Biochemist: The target is an RNA polymerase sigma factor 70 region 4 type 2 domain-containing protein from a Nitrospinota bacterium.

Target sequence: MNRVERAAAALAYLDILYNLASWLVHEPADAHALVHETYRRALHTLPQQLSGTKLRVRLLTIMWEIYRQHHYPNSDPPQPSPFKGEGWAGGTAPPGKAAMYERSLLHTLPKGELDAGLRRLPEDLRAVLILADMEGCPLAEVAEIFGCPGEQAQAALSHARRSLRSLLEARIASSLPPPESEDQS

Starting minibinder: MSSLEDLSPEEAEELLEWLLADPDALREFLEERAAERRGSEDLPPGTSAEGYNRFLRRAFFGRDDDDQ

This is the structural model for those sequences.
């Protein structure tokens, strides 16, 4: 694949790159800069024979590496982990009936609450959710992007889903009257 | 019809070079693309309607390992 064809193929992944960048950083200008730097670096480093999903994986890997350099310049990158992000996952739903009540209310959340919940996750767990659940990347690709074993990526996705659900359930509980104290008539 | 896949390789390279050389062009292009992906939905930036619906299904009714 010549230089022109590589640029054209890489451009096809603009939207997924922008989506991930937008969830990794807070300011739109920083997201635009992350997309820019991803393409700038990619055009110097892409193998001539890379295409399809391998190209998507490579571009997302480059973006993750750039993000890490800006936020953790002297440390190992955070790896997706089933034991990470535990601070907000420690928020517990009330036992029994309240837990079922909170799950049934999750579909009533405004879209802004989902945004807030996702942004409260650690960035590695957030990225796993965006790539796997929002963009539909197979877990094997997610694992390759983060440089971790497939079973670790699977565990991180499970942990991220649980952490997000706990955060959302806690927000629902804080905005509702206690379920044991209500007399509905 | 304004799909990026419809550009010739030469058109795509020229577009990418222009976007990388001009920060305002990149910003406007990304924001326009994001608006197209959202359609008429009130979605977070960069999120497609299809992607958001997939995410909702998994957040509300998905098992933690039901998709590989």
């Amino acid at each position: 694949m010549n230089r022109v064809e590589r640029a054209a193929a890489a451009l096809a992944y603009l939207d997924i790159l922008y989506n991930l960048a937008s969830w990794l950083v807070h300011e739109p200008a920083d997201a635009h800069a992350l997309v820019h730097e991803t393409y700038r670096r990619a055009l110097h480093t892409l193998p001539q024979q890379l295409s399809g999903t391998k190209l998507r994986v490579r571009l997302l890997t480059i973006m993750w590496e750039i993000y890490r350099q800006h936020h953790y310049p002297n440390s190992d990158p955070p790896q997706p982990s089933p034991f990470k992000g535990e601070g907000w996952a420690g928020g517990t739903a009330p036992p029994g009936k309240a837990a079922m009540y909170e799950r049934s209310l999750l579909h009533t959340l405004p879209k802004g609450e989902l945004d807030a919940g996702l942004r409260r996750l650690p960035e590695d767990l957030r990225a796993v959710l965006i790539l796997a659940d929002m963009e539909g990347c197979p877990l094997a690709e997610v694992a390759e992007i983060f440089g971790c074993p497939g079973e670790q990526a699977q565990a991180a996705l499970s942990h991220a889903r649980r952490s997000l659900r706990s955060l959302l359930e806690a927000r629902i509980a804080s905005s509702l009257p206690p379920p044991e104290s209500e007399d509905q008539s | 019809m304004s799909s990026l896949e419809d550009l010739s390789p030469e058109e795509a390279e020229e577009l990418l070079e222009w976007l990388l050389a001009d920060p305002d062009a990149l910003r406007e292009f990304l924001e326009e693309r994001a608006a197209e992906r959202r359609g008429s939905e009130d979605l977070p930036p960069g999120t497609s309607a299809e992607g958001y619906n997939r995410f909702l299904r998994r957040a509300f009714f998905g098992r933690d390992d039901d998709d590989q």

Structural biologist: Every structure and outcome here is a computed prediction, untested by experiment.

Biochemist: Take L20F/G51K. In the binder's first helix, Leu20 rests against target His36 and Tyr39, with a backbone hydrogen bond to His36. Gly51, in the third helix, grazes target Asp133 and Met134. Does this variant sacrifice binding strength?

Structural biologist: Yes, predicted strength falls sharply. Phe20 keeps both neighbors but loses the hydrogen bond, while Lys51 forms a salt bridge with target Glu135. Either larger side chain may disturb the fit.

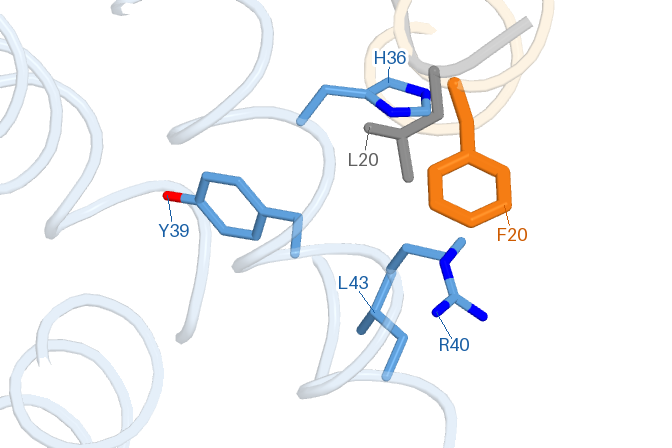
L20F beside target His36 and Tyr39, with the old side chain gray, the new one orange and target residues blue. In every panel, a dashed line is a polar contact in that particular model; only those that persist from model to model count as bonds in the text.

Biochemist: L20W/Y52W also replaces Tyr52, which lies against target Lys111 and Leu114 from the third helix. Would the binder hold on more firmly?

Structural biologist: No, less firmly in the prediction. Trp52 trades target Lys111 for Trp23 and Met134. Trp20 loses the backbone hydrogen bond, as phenylalanine does, so a bulky ring may sit poorly there.

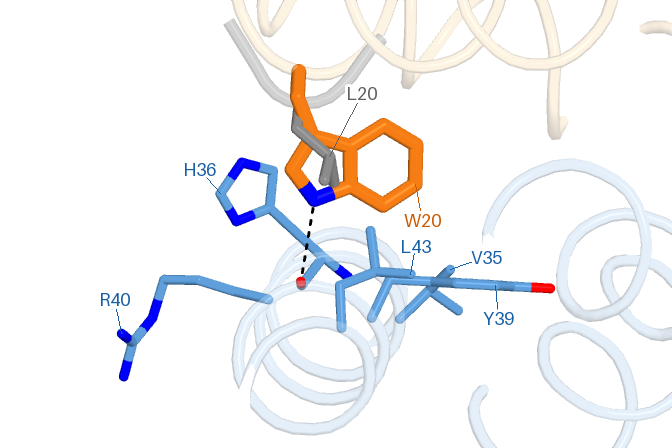
L20W with target His36, Tyr39 and Leu43.

Biochemist: In L16F/G46F, first-helix Leu16 touches target Ala7, Tyr39 and Leu43, while loop residue Gly46 skims target Asp15, Tyr18 and Asn19. Do these edits undermine what the parent does well?

Structural biologist: Yes, they are predicted to. Phe16 adds target Ala10 and Leu11, and Phe46 lies on Tyr18, Asn19 and Ser22. But binder Glu41 loses its salt bridge to target Lys111, perhaps because the loop needs glycine's flexibility.

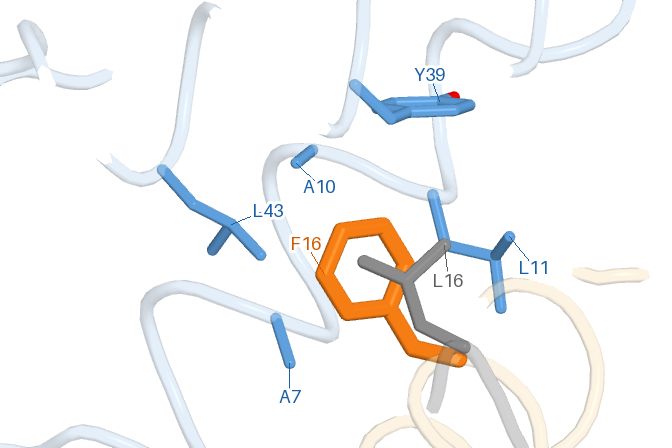
L16F among target Ala7, Leu11, Tyr39 and Leu43.

Biochemist: Next is D42E/F55L. Asp42, in the loop, brushes target Lys111. Third-helix Phe55 nestles among target Leu118, Leu129, Asp133, Met134 and Leu164. Is this an improvement?

Structural biologist: No, it's predicted to be on par, so the parent stays. Glu42 remains peripheral, and Leu55 exchanges target Leu164 for Leu114. Leucine seems an adequate filler for this largely hydrophobic pocket.

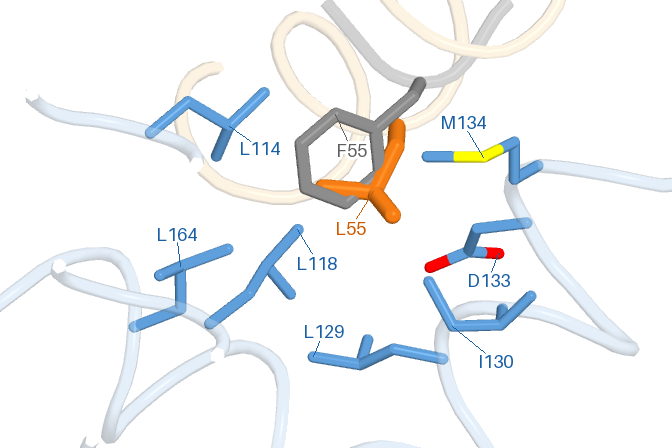
F55L among target Leu114, Leu118, Leu129 and Leu164.

Biochemist: L30V/E31Q alters the second helix, where Leu30 contacts target Leu14, Tyr18, His32 and Val35, and Glu31 leans on His32. Does binding survive intact?

Structural biologist: Yes, predicted binding is about level, and the parent stays. Val30 no longer reaches target Val35, and Gln31 keeps His32. A smaller hydrophobe and the loss of that charge appear tolerable.

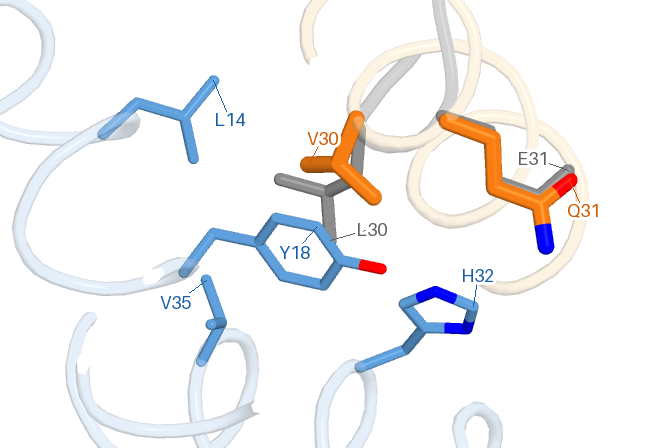
L30V/E31Q facing target Leu14, Tyr18, His32 and Val35.

Biochemist: A12I/R27L/R54M edits each helix. Ala12 touches target Ala8, Arg27 touches target His32, and Arg54 lies along target Asp133 while hydrogen bonding to Met134's backbone. Is strength sacrificed?

Structural biologist: Yes, the predicted loss is large. Leu27 keeps its partner, but Met54 loses the hydrogen bond and almost all contact. Ile12 shifts to target Leu11, and neighboring first-helix contacts disappear. Crowding there or the missing arginine could be responsible.

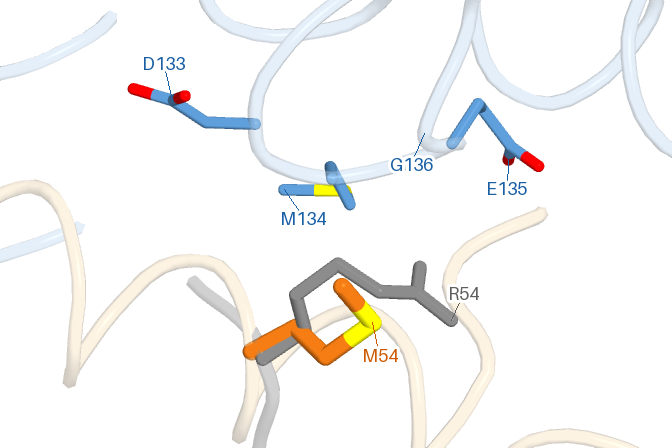
R54M near target Asp133 and Met134.

Biochemist: With A12V/Y52L, again replacing the alanine on target Ala8 and the tyrosine on target Lys111 and Leu114, would the grip be firmer?

Structural biologist: No, the modelled grip is far weaker. Val12 adds target Leu11, while Leu52 keeps only Lys111. Leucine may cover too little of the hydrophobic surface, or branched valine may suit the helix poorly.

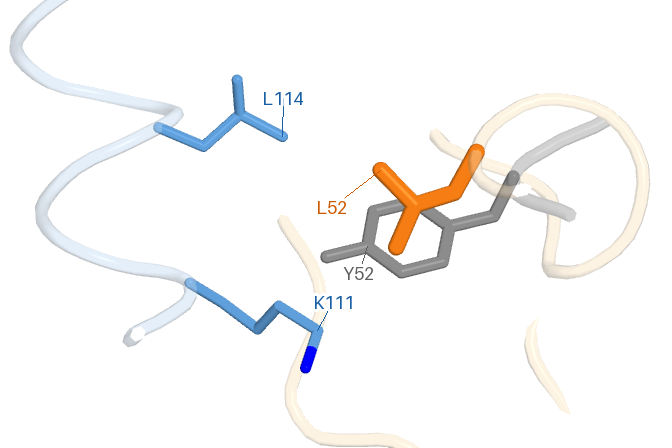
Y52L beside target Lys111 and Leu114.

Biochemist: L20M/L30Y/F60M changes the leucines by target His36 and Tyr18, plus third-helix Phe60, which touches target Leu106. Does that undermine the parent?

Structural biologist: Yes, predicted binding declines. Met20 preserves leucine's contacts, and Met60 adds target Leu164 and Leu168. Tyr30 hydrogen bonds to target Asp15 but loses Val35, while binder Ala34 and Arg37 lose their partners. Its ring may displace the second helix, though that edit isn't isolated.

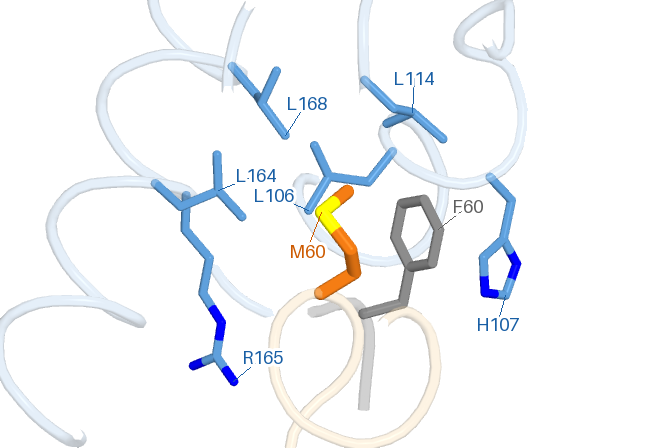
F60M with target Leu106, Leu164 and Leu168.

Biochemist: L20A/R37K shortens the leucine on target His36 and Tyr39 and replaces second-helix Arg37, which rests on target Asp15. Is it an improvement?

Structural biologist: No, it's a predicted step backward, although Lys37 forms a salt bridge with Asp15. Ala20 keeps its backbone hydrogen bond but trades packing against target His36 for Leu43. Variants with smaller, similar and larger residues at 20 all fall short, suggesting that leucine's shape matters, although each carries other edits.

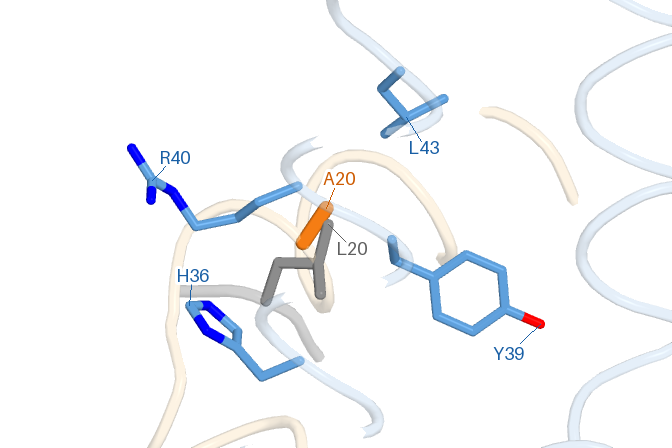
L20A with target His36, Tyr39 and Leu43.

Biochemist: A12W/R37H/D66E replaces Ala12 by target Ala8, Arg37 by target Asp15, and Asp66, which makes a salt bridge from the binder's tail to target Arg161. Does binding survive?

Structural biologist: No, it fares far worse in the prediction, and the binder has no reliable placement. Tryptophan might overfill alanine's space, but there are no trustworthy contacts to judge from.

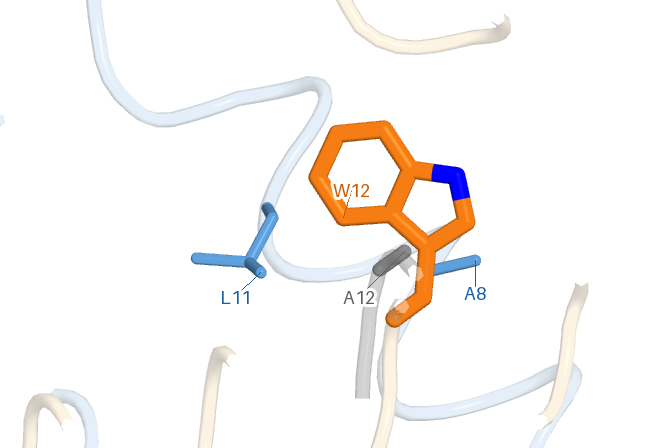
A12W with target Ala8 and Leu11.

Biochemist: In E13A/Y52W, first-helix Glu13 touches target Val4 and Ala7, and Tyr52 touches target Lys111 and Leu114. Does this sacrifice strength?

Structural biologist: No, predicted strength improves, and this becomes the parent. Ala13 keeps only Val4. Trp52 retains tyrosine's partners and adds target Trp23, Leu118 and Met134. The broad indole plausibly covers more hydrophobic surface, while alanine favors a helix and removes a charge near nonpolar residues. Neither edit is isolated, but the L20W/Y52W setback now looks more attributable to Trp20.

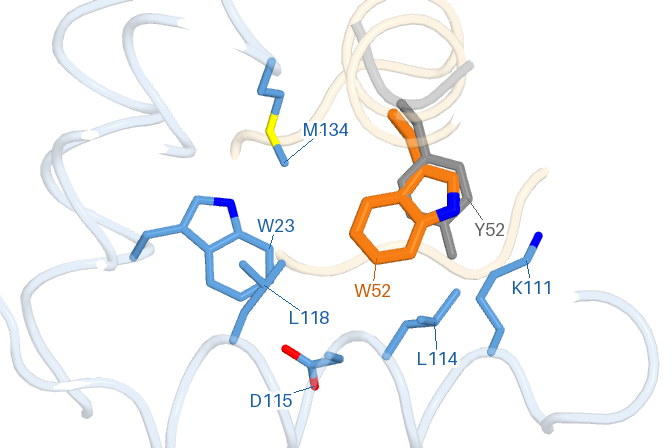
Y52W among target Trp23, Lys111, Leu114, Leu118 and Met134.

Biochemist: P9N/E10R sits at the start of the first helix. Pro9 grazes target Val4 and Ala8, and Glu10 grazes Val4. Would it hold more firmly?

Structural biologist: No, about as firmly in the prediction, so the parent stays. Asn9 settles against Ala8, while Arg10 remains marginal. This edge seems indifferent even to a charge reversal.

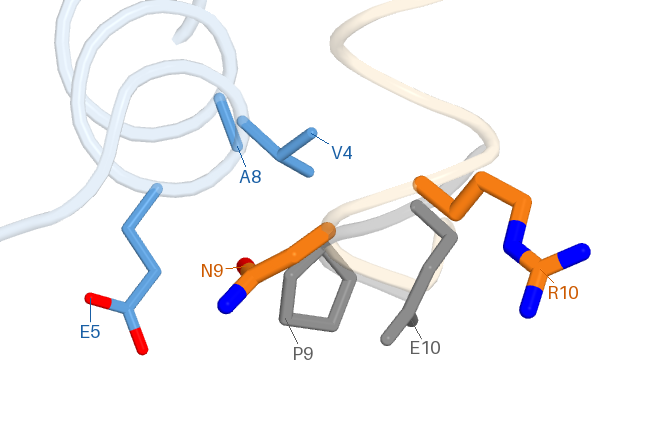
P9N/E10R near target Val4 and Ala8.

Biochemist: Consider N53D/A59T/Q68R. Third-helix Asn53 and terminal Gln68 have no consistent target contact, while third-helix Ala59 makes a backbone hydrogen bond to target Arg165. Does this undermine the parent?

Structural biologist: No, it's predicted to build on it, and becomes the new parent. Thr59 keeps that bond, hydrogen bonds to target Asp133 and touches Arg161. Its hydroxyl seems suited to this charged patch. Asp53 and Arg68 make no lasting contact, but could contribute indirectly.

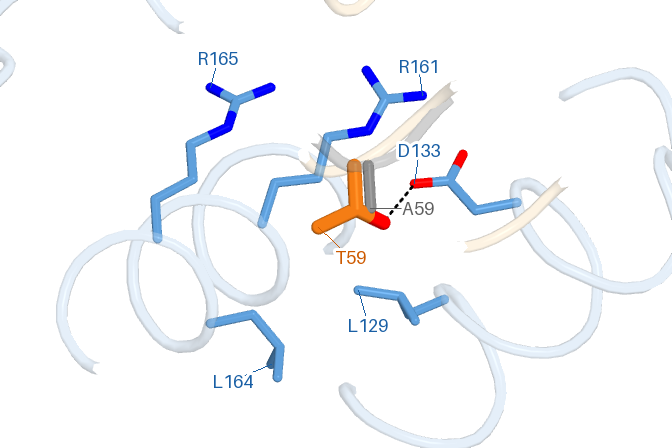
A59T with target Asp133, Arg161 and Arg165.

Biochemist: In L19F/F61L, first-helix Leu19 has no regular target partner, and third-helix Phe61 lies against target Arg103 and Leu106. Is this an improvement?

Structural biologist: No, predictions put it level, and the parent stays. Phe19 reaches target Leu11 and makes a backbone hydrogen bond to His36, but binder Leu20 stops packing against His36. Leu61 swaps target Arg103 for Tyr101. The gains and losses may cancel.

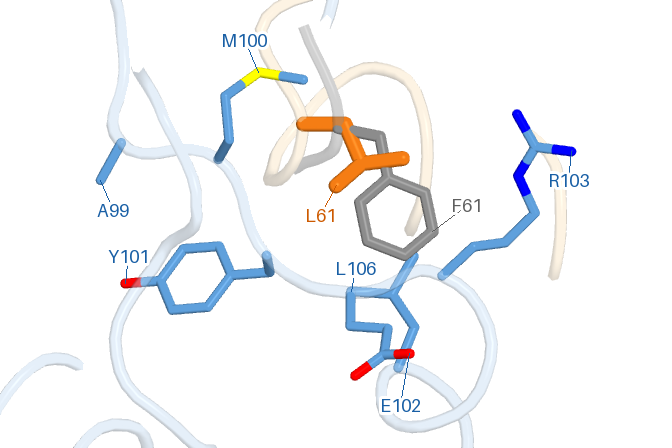
F61L near target Tyr101, Arg103 and Leu106.

Biochemist: A12Q/L30Q/D64P changes Ala12 on target Ala8, Leu30 among target Leu14, Tyr18, His32 and Val35, and tail residue Asp64, which has no steady partner. Does binding come through intact?

Structural biologist: No, predicted binding weakens. Gln12 adds target Leu11, and Pro64 stays unengaged. Gln30 keeps leucine's neighbors and hydrogen bonds to His32, but that may not repay burying a polar amide in a mostly hydrophobic site.

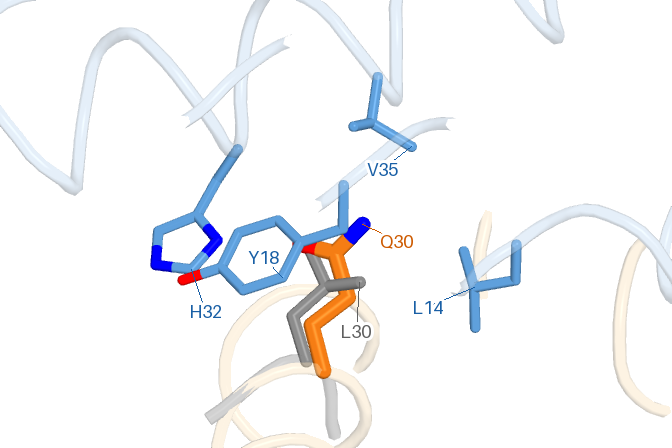
L30Q among target Leu14, Tyr18, His32 and Val35.

Biochemist: A12Q/L19F/L30Q makes the same glutamine edits, by target Ala8 and Tyr18, and replaces the unengaged Leu19. Is strength sacrificed?

Structural biologist: Yes, computed strength drops. Gln12 and Phe19 both reach target Leu11, and Gln30 again hydrogen bonds to His32. The shared glutamines are the likely liability, though their effects can't be separated.

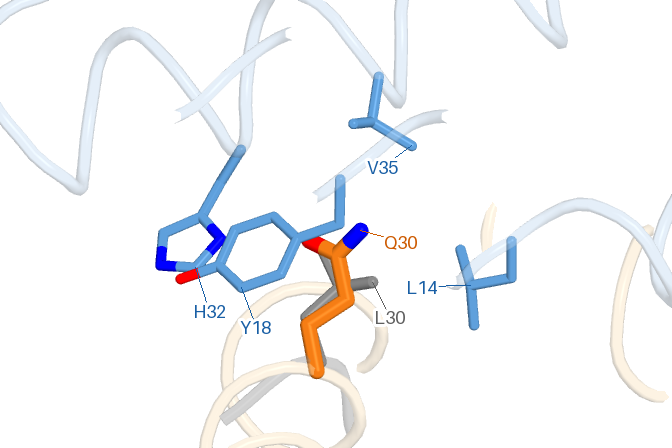
L30Q with target Leu14, Tyr18, His32 and Val35.

Biochemist: In W52R/F61L, Trp52 spans the patch from target Trp23 to Leu118, and Phe61 touches target Arg103 and Leu106. Would the binder hold more firmly?

Structural biologist: No, it's expected to hold less firmly. Arg52 only brushes target Leu114 and Met134, and Leu61 keeps just Leu106. Since F61L also appears in a level variant, replacing the indole with a charged side chain is the likelier cause.

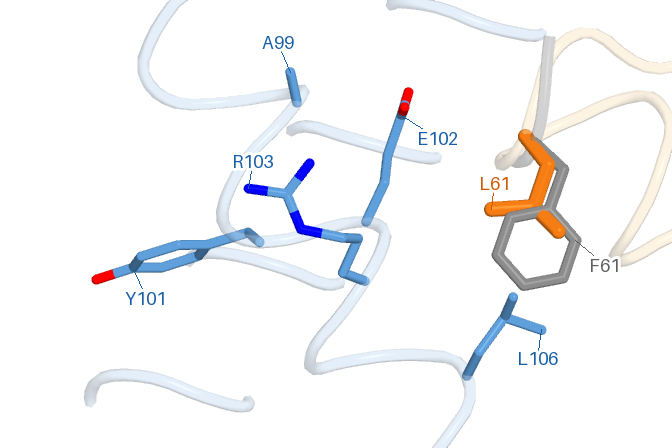
F61L near target Arg103 and Leu106.

Biochemist: L26H/F55I changes second-helix Leu26, on target His36, and Phe55, which sits among target Leu118, Leu129, Met134 and Leu164 and shares a backbone hydrogen bond with Asp133. Does it undermine the parent?

Structural biologist: Yes, severely in the prediction. His26 leaves His36 and merely grazes His32. Ile55 gains packing against target Leu114 and Asp133 but loses Leu129, Leu164 and the hydrogen bond. Leucine is tolerated at 55, so isoleucine's branching near the backbone may be at fault, or the more polar His26.

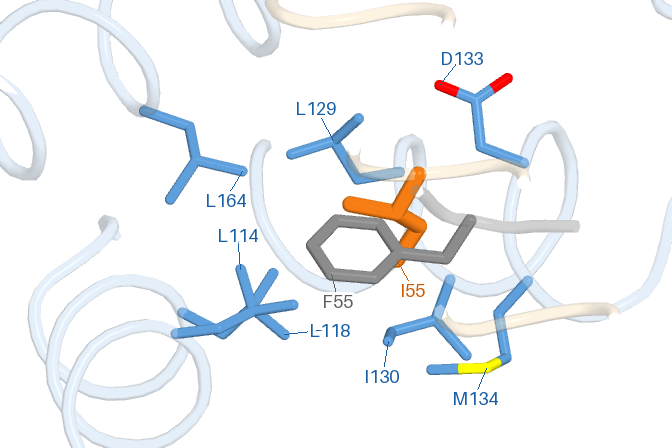
F55I among target Leu114, Leu118, Leu129 and Leu164.

Biochemist: Which design is best overall, and what does this target want?

Structural biologist: The best carries E13A/Y52W and N53D/A59T/Q68R. It is predicted to bind better than the start, with a confidently modelled interface.

Final sequence: MSSLEDLSPEEAAELLEWLLADPDALREFLEERAAERRGSEDLPPGTSAEGWDRFLRRTFFGRDDDDR

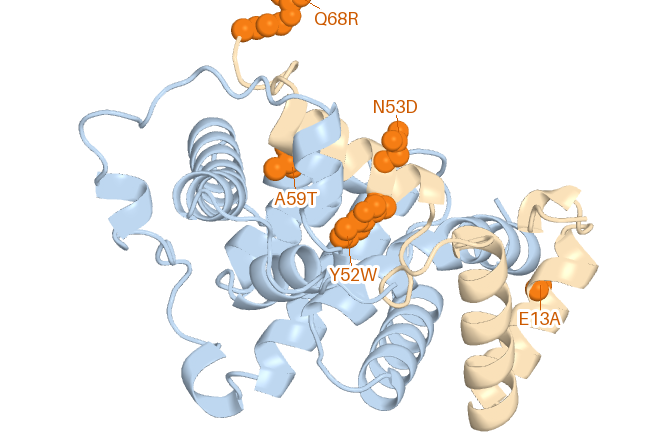
The final complex, with the target pale blue, the binder pale orange and side chains that differ from the start as orange spheres.

Structural biologist: The predictions favor hydrophobic anchors in two regions. On one side, binder Leu16, Leu20, Leu26 and Leu30 cover the target surface around Leu11, Tyr18, His36 and Tyr39, with valine tolerated at 30 and a small alanine preferred at 12. On the other, a broad aromatic at 52 spans target Trp23, Leu114 and Met134, phenylalanine or leucine at 55 fills the pocket by target Leu118, and Phe60 covers target Leu106 and Leu168.

Polar contacts frame these anchors: binder Arg33 and Arg37 pair with target Asp15, binder Glu41 with target Lys111, and binder Arg54, Arg58 and Thr59 hydrogen bond around target Asp133.

The predictions disfavor variants that enlarge Ala12, replace Leu20, put polar residues at 26 or 30, give up the aromatic at 52 or put isoleucine at 55. Because the edits come in combinations, each preference is an inference, and an added hydrogen bond or salt bridge is no guarantee of better predicted binding.